Interviewer: A tryptophan lies amid the largely helical site on our target, a HEPN domain-containing protein from Pseudomonadota.

The target sequence is: MDEKNNHYKELMSRMNSAHDQQFYLEACWFAYTVLEDRLLSALRQSGGPTYANHRPIRMLGKKMQEIRQRKRNDALLAAYFDDPLMDRIHKWKEDRNDLTHAMADGTKTMAEVDKAAYLLSMSAKKLVKDVCAAARRLKKNREKA

The starting minibinder, 63 residues long, is: MSKKKIEAELKGGKFYITVNGEPTPNARQIIASAMASDEDTPENNEIRAALHEAQREDERESQ

Here is the predicted structure of the unmutated complex.
């Protein structure tokens, strides 16, 4: 059966291309979409992509919260989406929020905004790779079971 | 009261955003806000949907 979900790989390619073209906010948007897609994959491999009442888990923060809860009773999920990795995702999300706030209240110049967006995009590159690897390993080990 | 219609196009790896059919000087802020909030509001969801639709359209044109 062909692997149907190469969507996150295309998103990673778009992220890297945008960064290389100095479109740092676009790169951050693509990084965000990779994170959401791969956390959804982790949820699918650890009890399903919805809450128990079948409502969708839509937001990045909500997906993270649900993964943290499921880790209590799922050793494979806990092994691959360990606390250090979850903390790195949280830190990136908070840095993203800080940039958005600074843009809205005018506390940074355009050059300072560009520098902050560049740094956020750079930090995303390693993070996104590590999250994709974690989701891939979880899926592979579930399929062996 | 009036609703703002947000649309997006992805060209050459960059988003071009319109509000009520007109280019907006706030495009960078709109992108940043779309990825920043954990709040599931209709406004945030409209922006995210517009960015995702622009991605899908670009994928079709690239095929």

How do they meet?

Designer: That tryptophan, target W29, is surrounded by binder F15 from a strand, M35 from the first helix, and R48, L51, H52 and Q55 from the second. Every structure and binding outcome here is a computed prediction, with nothing measured experimentally.

Interviewer: Each candidate mutates the best binder so far, the parent sequence. What about F to L at position 15 and A to I at position 36?

Designer: F15 rests against target E26, W29 and F30, and A36 against R96 and T100. The candidate ranks worse. L15 keeps only target E26, while I36 meets N97 and T100. Lost aromatic packing or added bulk at 36 may be responsible.

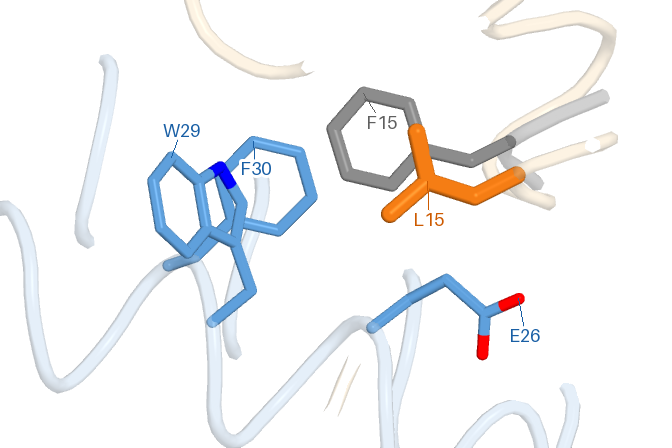
F to L at position 15, with the old side chain gray, the new orange, and target E26, W29 and F30 blue. Here and below, any dashes link polar atoms that lie close in one sampled model; the description keeps to bonds found in a majority of the models.

Interviewer: R to I at position 28 and A to L at position 34, in the first helix?

Designer: R28 touches target L25 and forms a salt bridge with D114; A34 grazes target W29 and Y32. Predicted affinity is far lower. I28 retains target L25, L34 finds no stable partner, and binder M35 loses target Y32, perhaps because the helix sits differently.

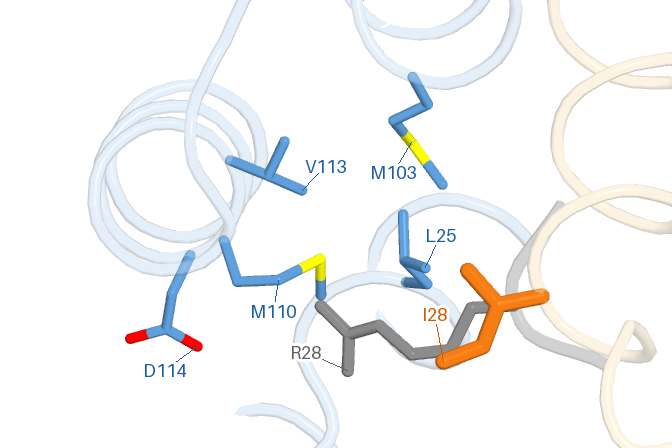
R to I at position 28, near target L25 and D114.

Interviewer: R to Q at position 28 and D to N at position 58?

Designer: The originals form salt bridges with target D114 and R14, respectively. The ranking is about level, so the parent sequence stays. Q28 touches target L25 and N58 hydrogen-bonds to R14, suggesting neither charge is essential.

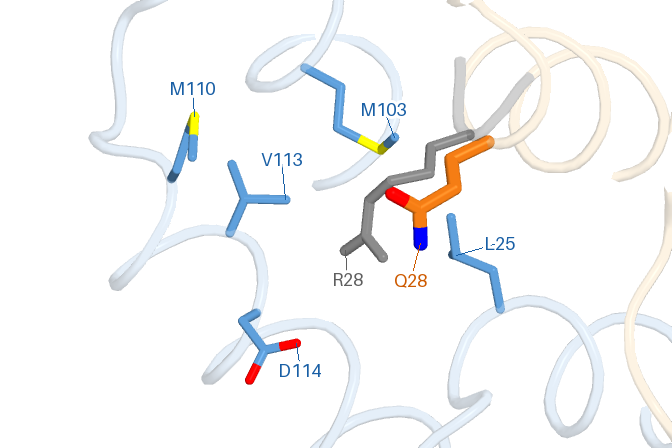
R to Q at position 28, near target L25 and D114.

Interviewer: R to I at position 28 with A to H at position 32?

Designer: R28 reaches target L25 and D114, while A32 nestles against T100 and M103. This is far inferior by the score. I28 adds target M103, and H32 adds L25 and R96. Those gains don't explain the drop; the ring may crowd a tight spot, or isoleucine may suit 28 poorly.

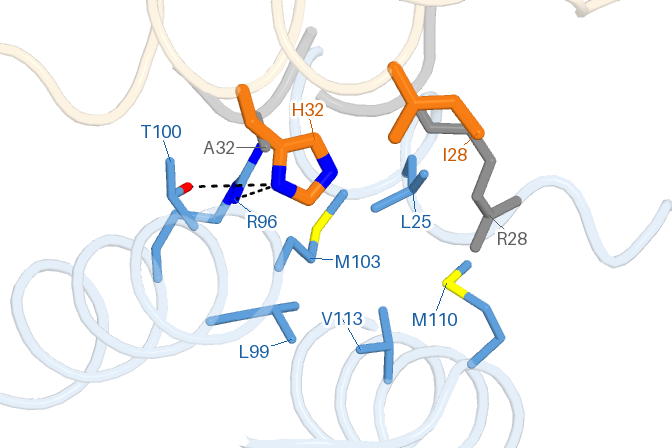
A to H at position 32 and R to I at position 28, near target L25, R96, T100 and M103.

Interviewer: G to N at position 13 and A to S at position 36?

Designer: Loop residue G13 skims target A18, Q21, F23 and E26; A36 contacts R96 and T100. The pair is predicted to improve binding and becomes the parent sequence. N13 touches target A18 and hydrogen-bonds to R14 and Q21, possibly anchoring the loop. S36 makes only faint contact, but either mutation could contribute.

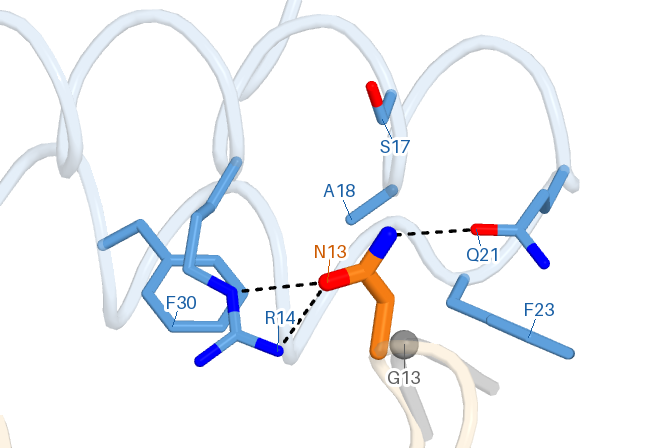
G to N at position 13, near target R14, A18 and Q21.

Interviewer: N to Q at position 13 and H to Y at position 52?

Designer: N13 makes those hydrogen bonds, and H52 leans on target W29 and T33. The candidate ranks far worse. Its placement is too uncertain for contacts to supply a reason.

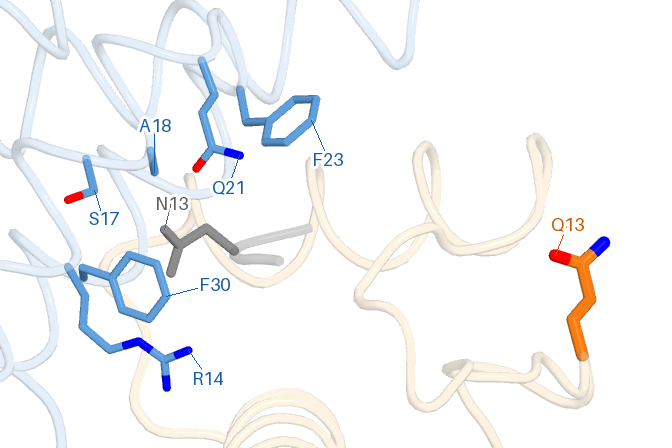
N to Q at position 13, overlaid on the parent's pose near target R14 and Q21.

Interviewer: D to E at position 40 and E to L at position 59?

Designer: Loop residue D40 touches target M59, and E59, in the second helix, hydrogen-bonds to target H7. Predicted affinity is higher, and both mutations carry forward. E40 lies along target R58 and M59, and L59 against E10, L11 and R14. Binder Q55 gains target L11, and binder S62 bonds to R14. Broader packing may help, as may removing an acid near target E10.

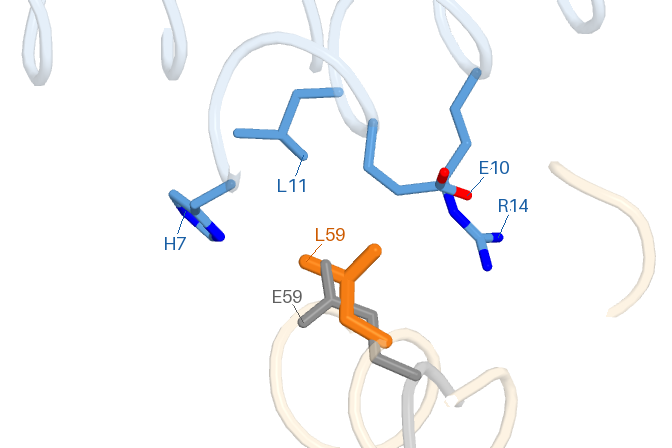
E to L at position 59, near target H7, E10, L11 and R14.

Interviewer: E to D at position 40 and Q to M at position 55?

Designer: E40 contacts target R58 and M59; Q55 touches L11 and F30 and hydrogen-bonds to W29. This is inferior by the score. D40 forms a salt bridge with target R58, while M55 touches W29 and F30 without the hydrogen bond. That loss or the shorter acid could matter.

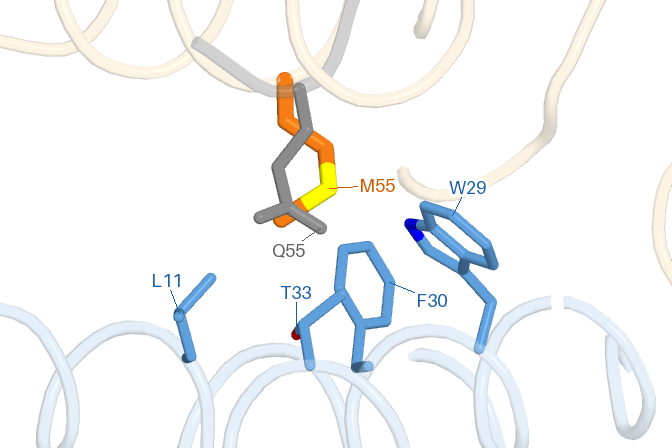
Q to M at position 55, near target L11, W29 and F30.

Interviewer: N to L at position 13 and S to Y at position 36?

Designer: In this parent, N13 hydrogen-bonds to target Q21, and S36 to T100 and, through its backbone, R96. The pair is predicted to diminish binding sharply. L13 spreads over target R14, S17, A18 and F30, Y36 hardly engages, and binder G12 loses its bond to Q21. Both replacements may be too bulky.

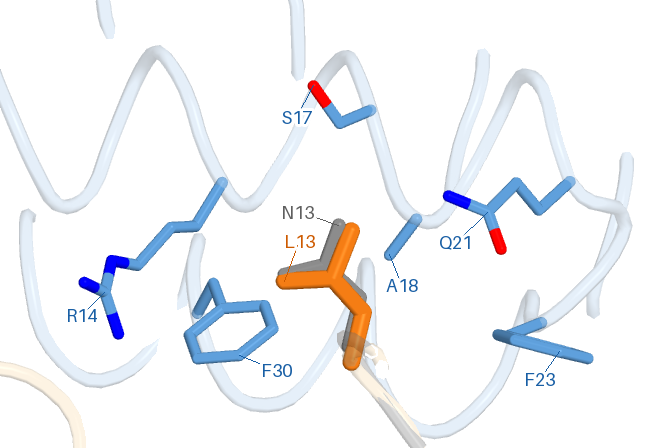
N to L at position 13, near target S17, A18 and Q21.

Interviewer: E to D at position 40, now with Q to E at position 55?

Designer: Again E40 meets target R58 and M59, and Q55 meets L11, W29 and F30. This ranks worse. D40 pairs with target R58; E55 keeps the W29 hydrogen bond but loses L11 and F30. That bond alone seems insufficient, though position 40 confounds the comparison.

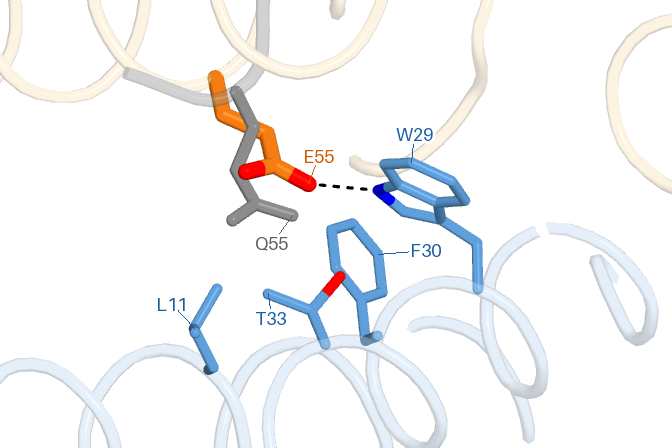
Q to E at position 55, near target L11, W29 and F30.

Interviewer: Q to E at position 29 and Q to N at position 55?

Designer: Binder Q29 touches target M103 and hydrogen-bonds to A104's backbone; Q55 spans L11, W29 and F30. Predicted affinity is lower. E29 keeps only target M103, and N55 bonds to R14 instead, perhaps being too short for glutamine's role.

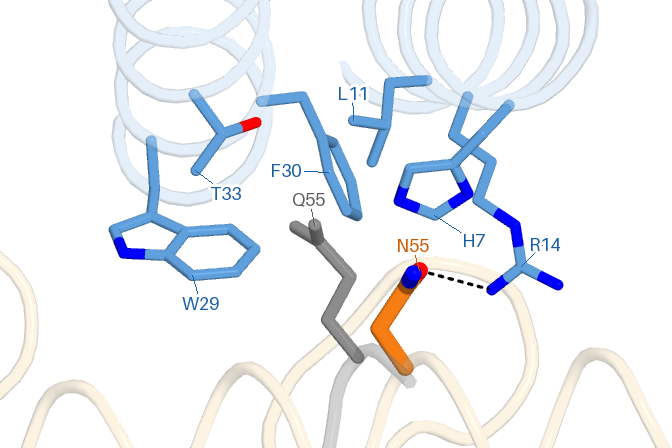
Q to N at position 55, near target R14 and W29.

Interviewer: N to G at position 13 and Q to L at position 29?

Designer: N13 contacts target A18 and Q21, and Q29 contacts M103 and A104. Predicted affinity is essentially unchanged, and the parent stays. G13 makes glancing contact, while L29 keeps the packing without the hydrogen bond. Both amides may be dispensable, unless the effects cancel.

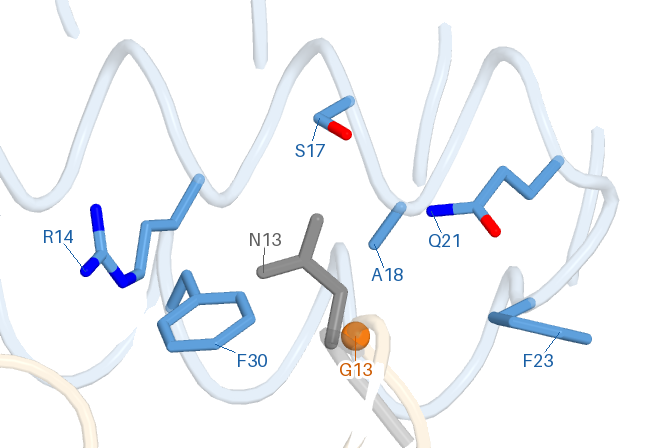
N to G at position 13, near target A18 and Q21.

Interviewer: A to I at position 34 and S to D at position 37?

Designer: A34 brushes target W29 and Y32, and loop residue S37 brushes M59. These mutations are predicted to impair binding. I34 reaches target W29, and D37 engages M59, G61 and R96. However, binder S36 and D38 lose hydrogen bonds, so the new contacts may displace more useful ones.

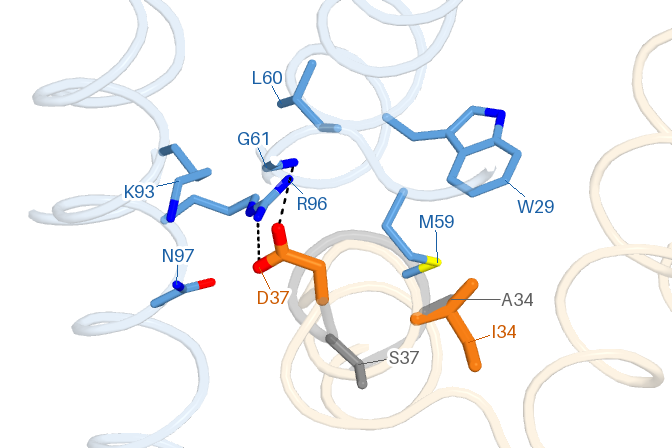
S to D at position 37 and A to I at position 34, near target W29, G61 and R96.

Interviewer: R to W at position 48 and S to I at position 62?

Designer: R48 lies against target W29 and M59, and S62 hydrogen-bonds to R14. The candidate ranks about the same and is not kept. W48 bonds to target Y32 and I62 touches E10, plausibly an even trade.

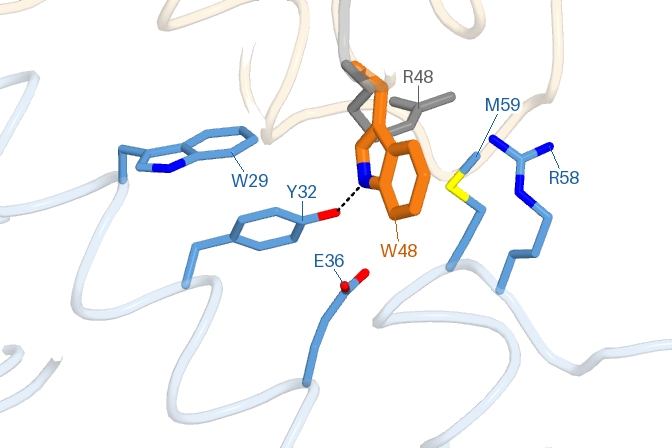
R to W at position 48, near target W29, Y32 and M59.

Interviewer: N to T at position 13 and I to V at position 31?

Designer: N13 meets target A18 and Q21, and I31, in the first helix, meets target L25. Predicted affinity is much lower. No reliable arrangement of the complex emerges, leaving the cause open.

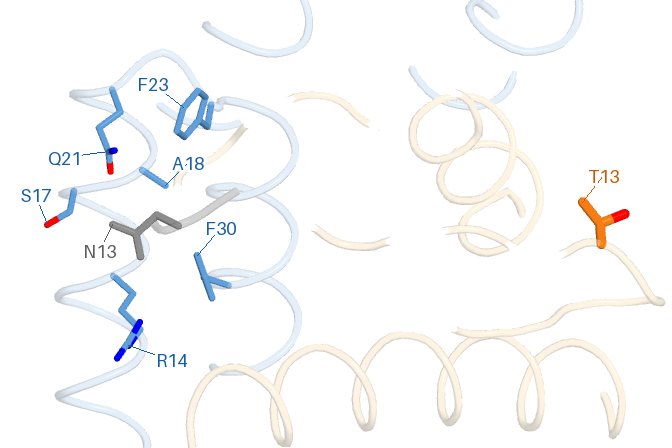
N to T at position 13, overlaid on the parent's pose near target A18 and Q21.

Interviewer: R to G at position 28 and D to E at position 38?

Designer: R28 contacts target L25 and D114; loop residue D38 bonds to target G61's backbone and pairs with K93. This is superior by the score and becomes the parent sequence. G28 scarcely contacts anything, while E38 keeps target G61 and switches its salt bridge to R96. Longer reach may help, though neither mutation is tested alone.

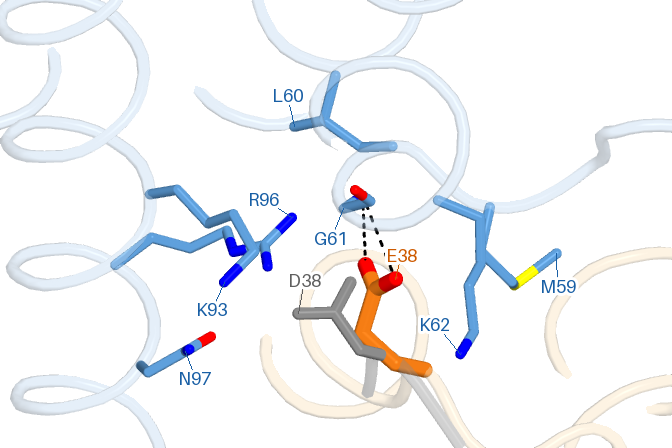
D to E at position 38, near target G61, K93 and R96.

Interviewer: K to R at position 14 and L to R at position 59?

Designer: Strand residue K14 touches target F23, and L59 touches E10 and L11. The candidate ranks worse. The arginines form salt bridges with target E26 and E10, respectively, but binder positions 55 and 59 both lose target L11. The charge pairs apparently cannot replace that packing.

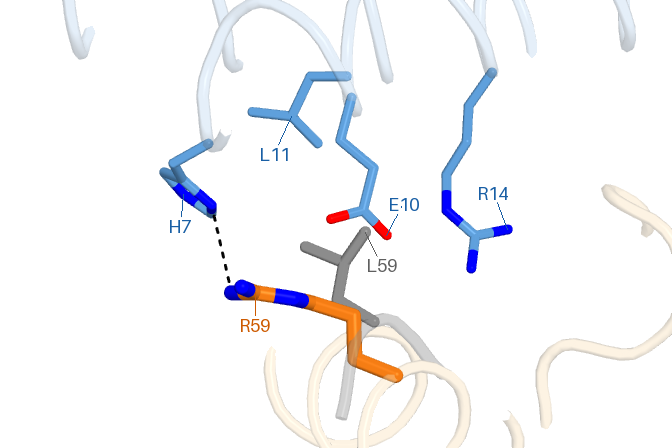
L to R at position 59, near target E10 and L11.

Interviewer: Which design ranks best overall?

Designer: The one carrying N13, G28, S36, E38, E40 and L59. It ranks far better than the start, with a confidently predicted interface.

Its sequence is: MSKKKIEAELKGNKFYITVNGEPTPNAGQIIASAMSSEEETPENNEIRAALHEAQREDLRESQ

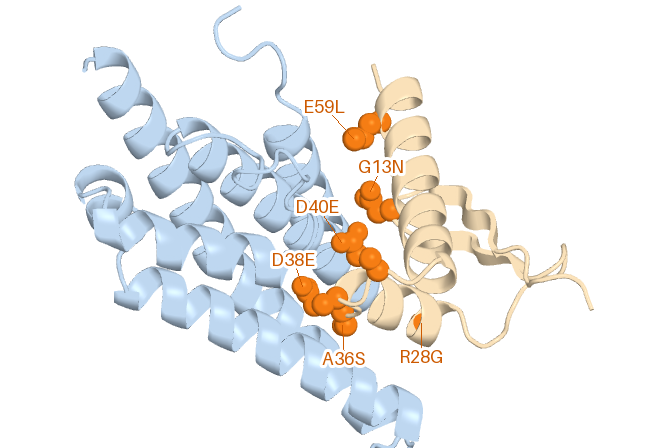
The final complex, target pale blue and binder pale orange, with side chains that differ from the start as orange spheres.

Interviewer: What does this target want from a binder?

Designer: The predictions favor enclosing target W29 with aromatic F15, nonpolar M35 and L51, the ring of H52, and a glutamine at 55 that both packs and hydrogen-bonds. They favor small binder residues at 32 and 36 against target T100, glutamates at 38 and 40 toward target R96 and R58, leucine at 59 against target L11, and asparagine or glycine at 13.

They disfavor bulk at binder positions 32, 34 and 36, glutamine, leucine or threonine at 13, and salt bridges gained at the expense of packing. Because the mutations come in pairs, each single-position preference remains an inference.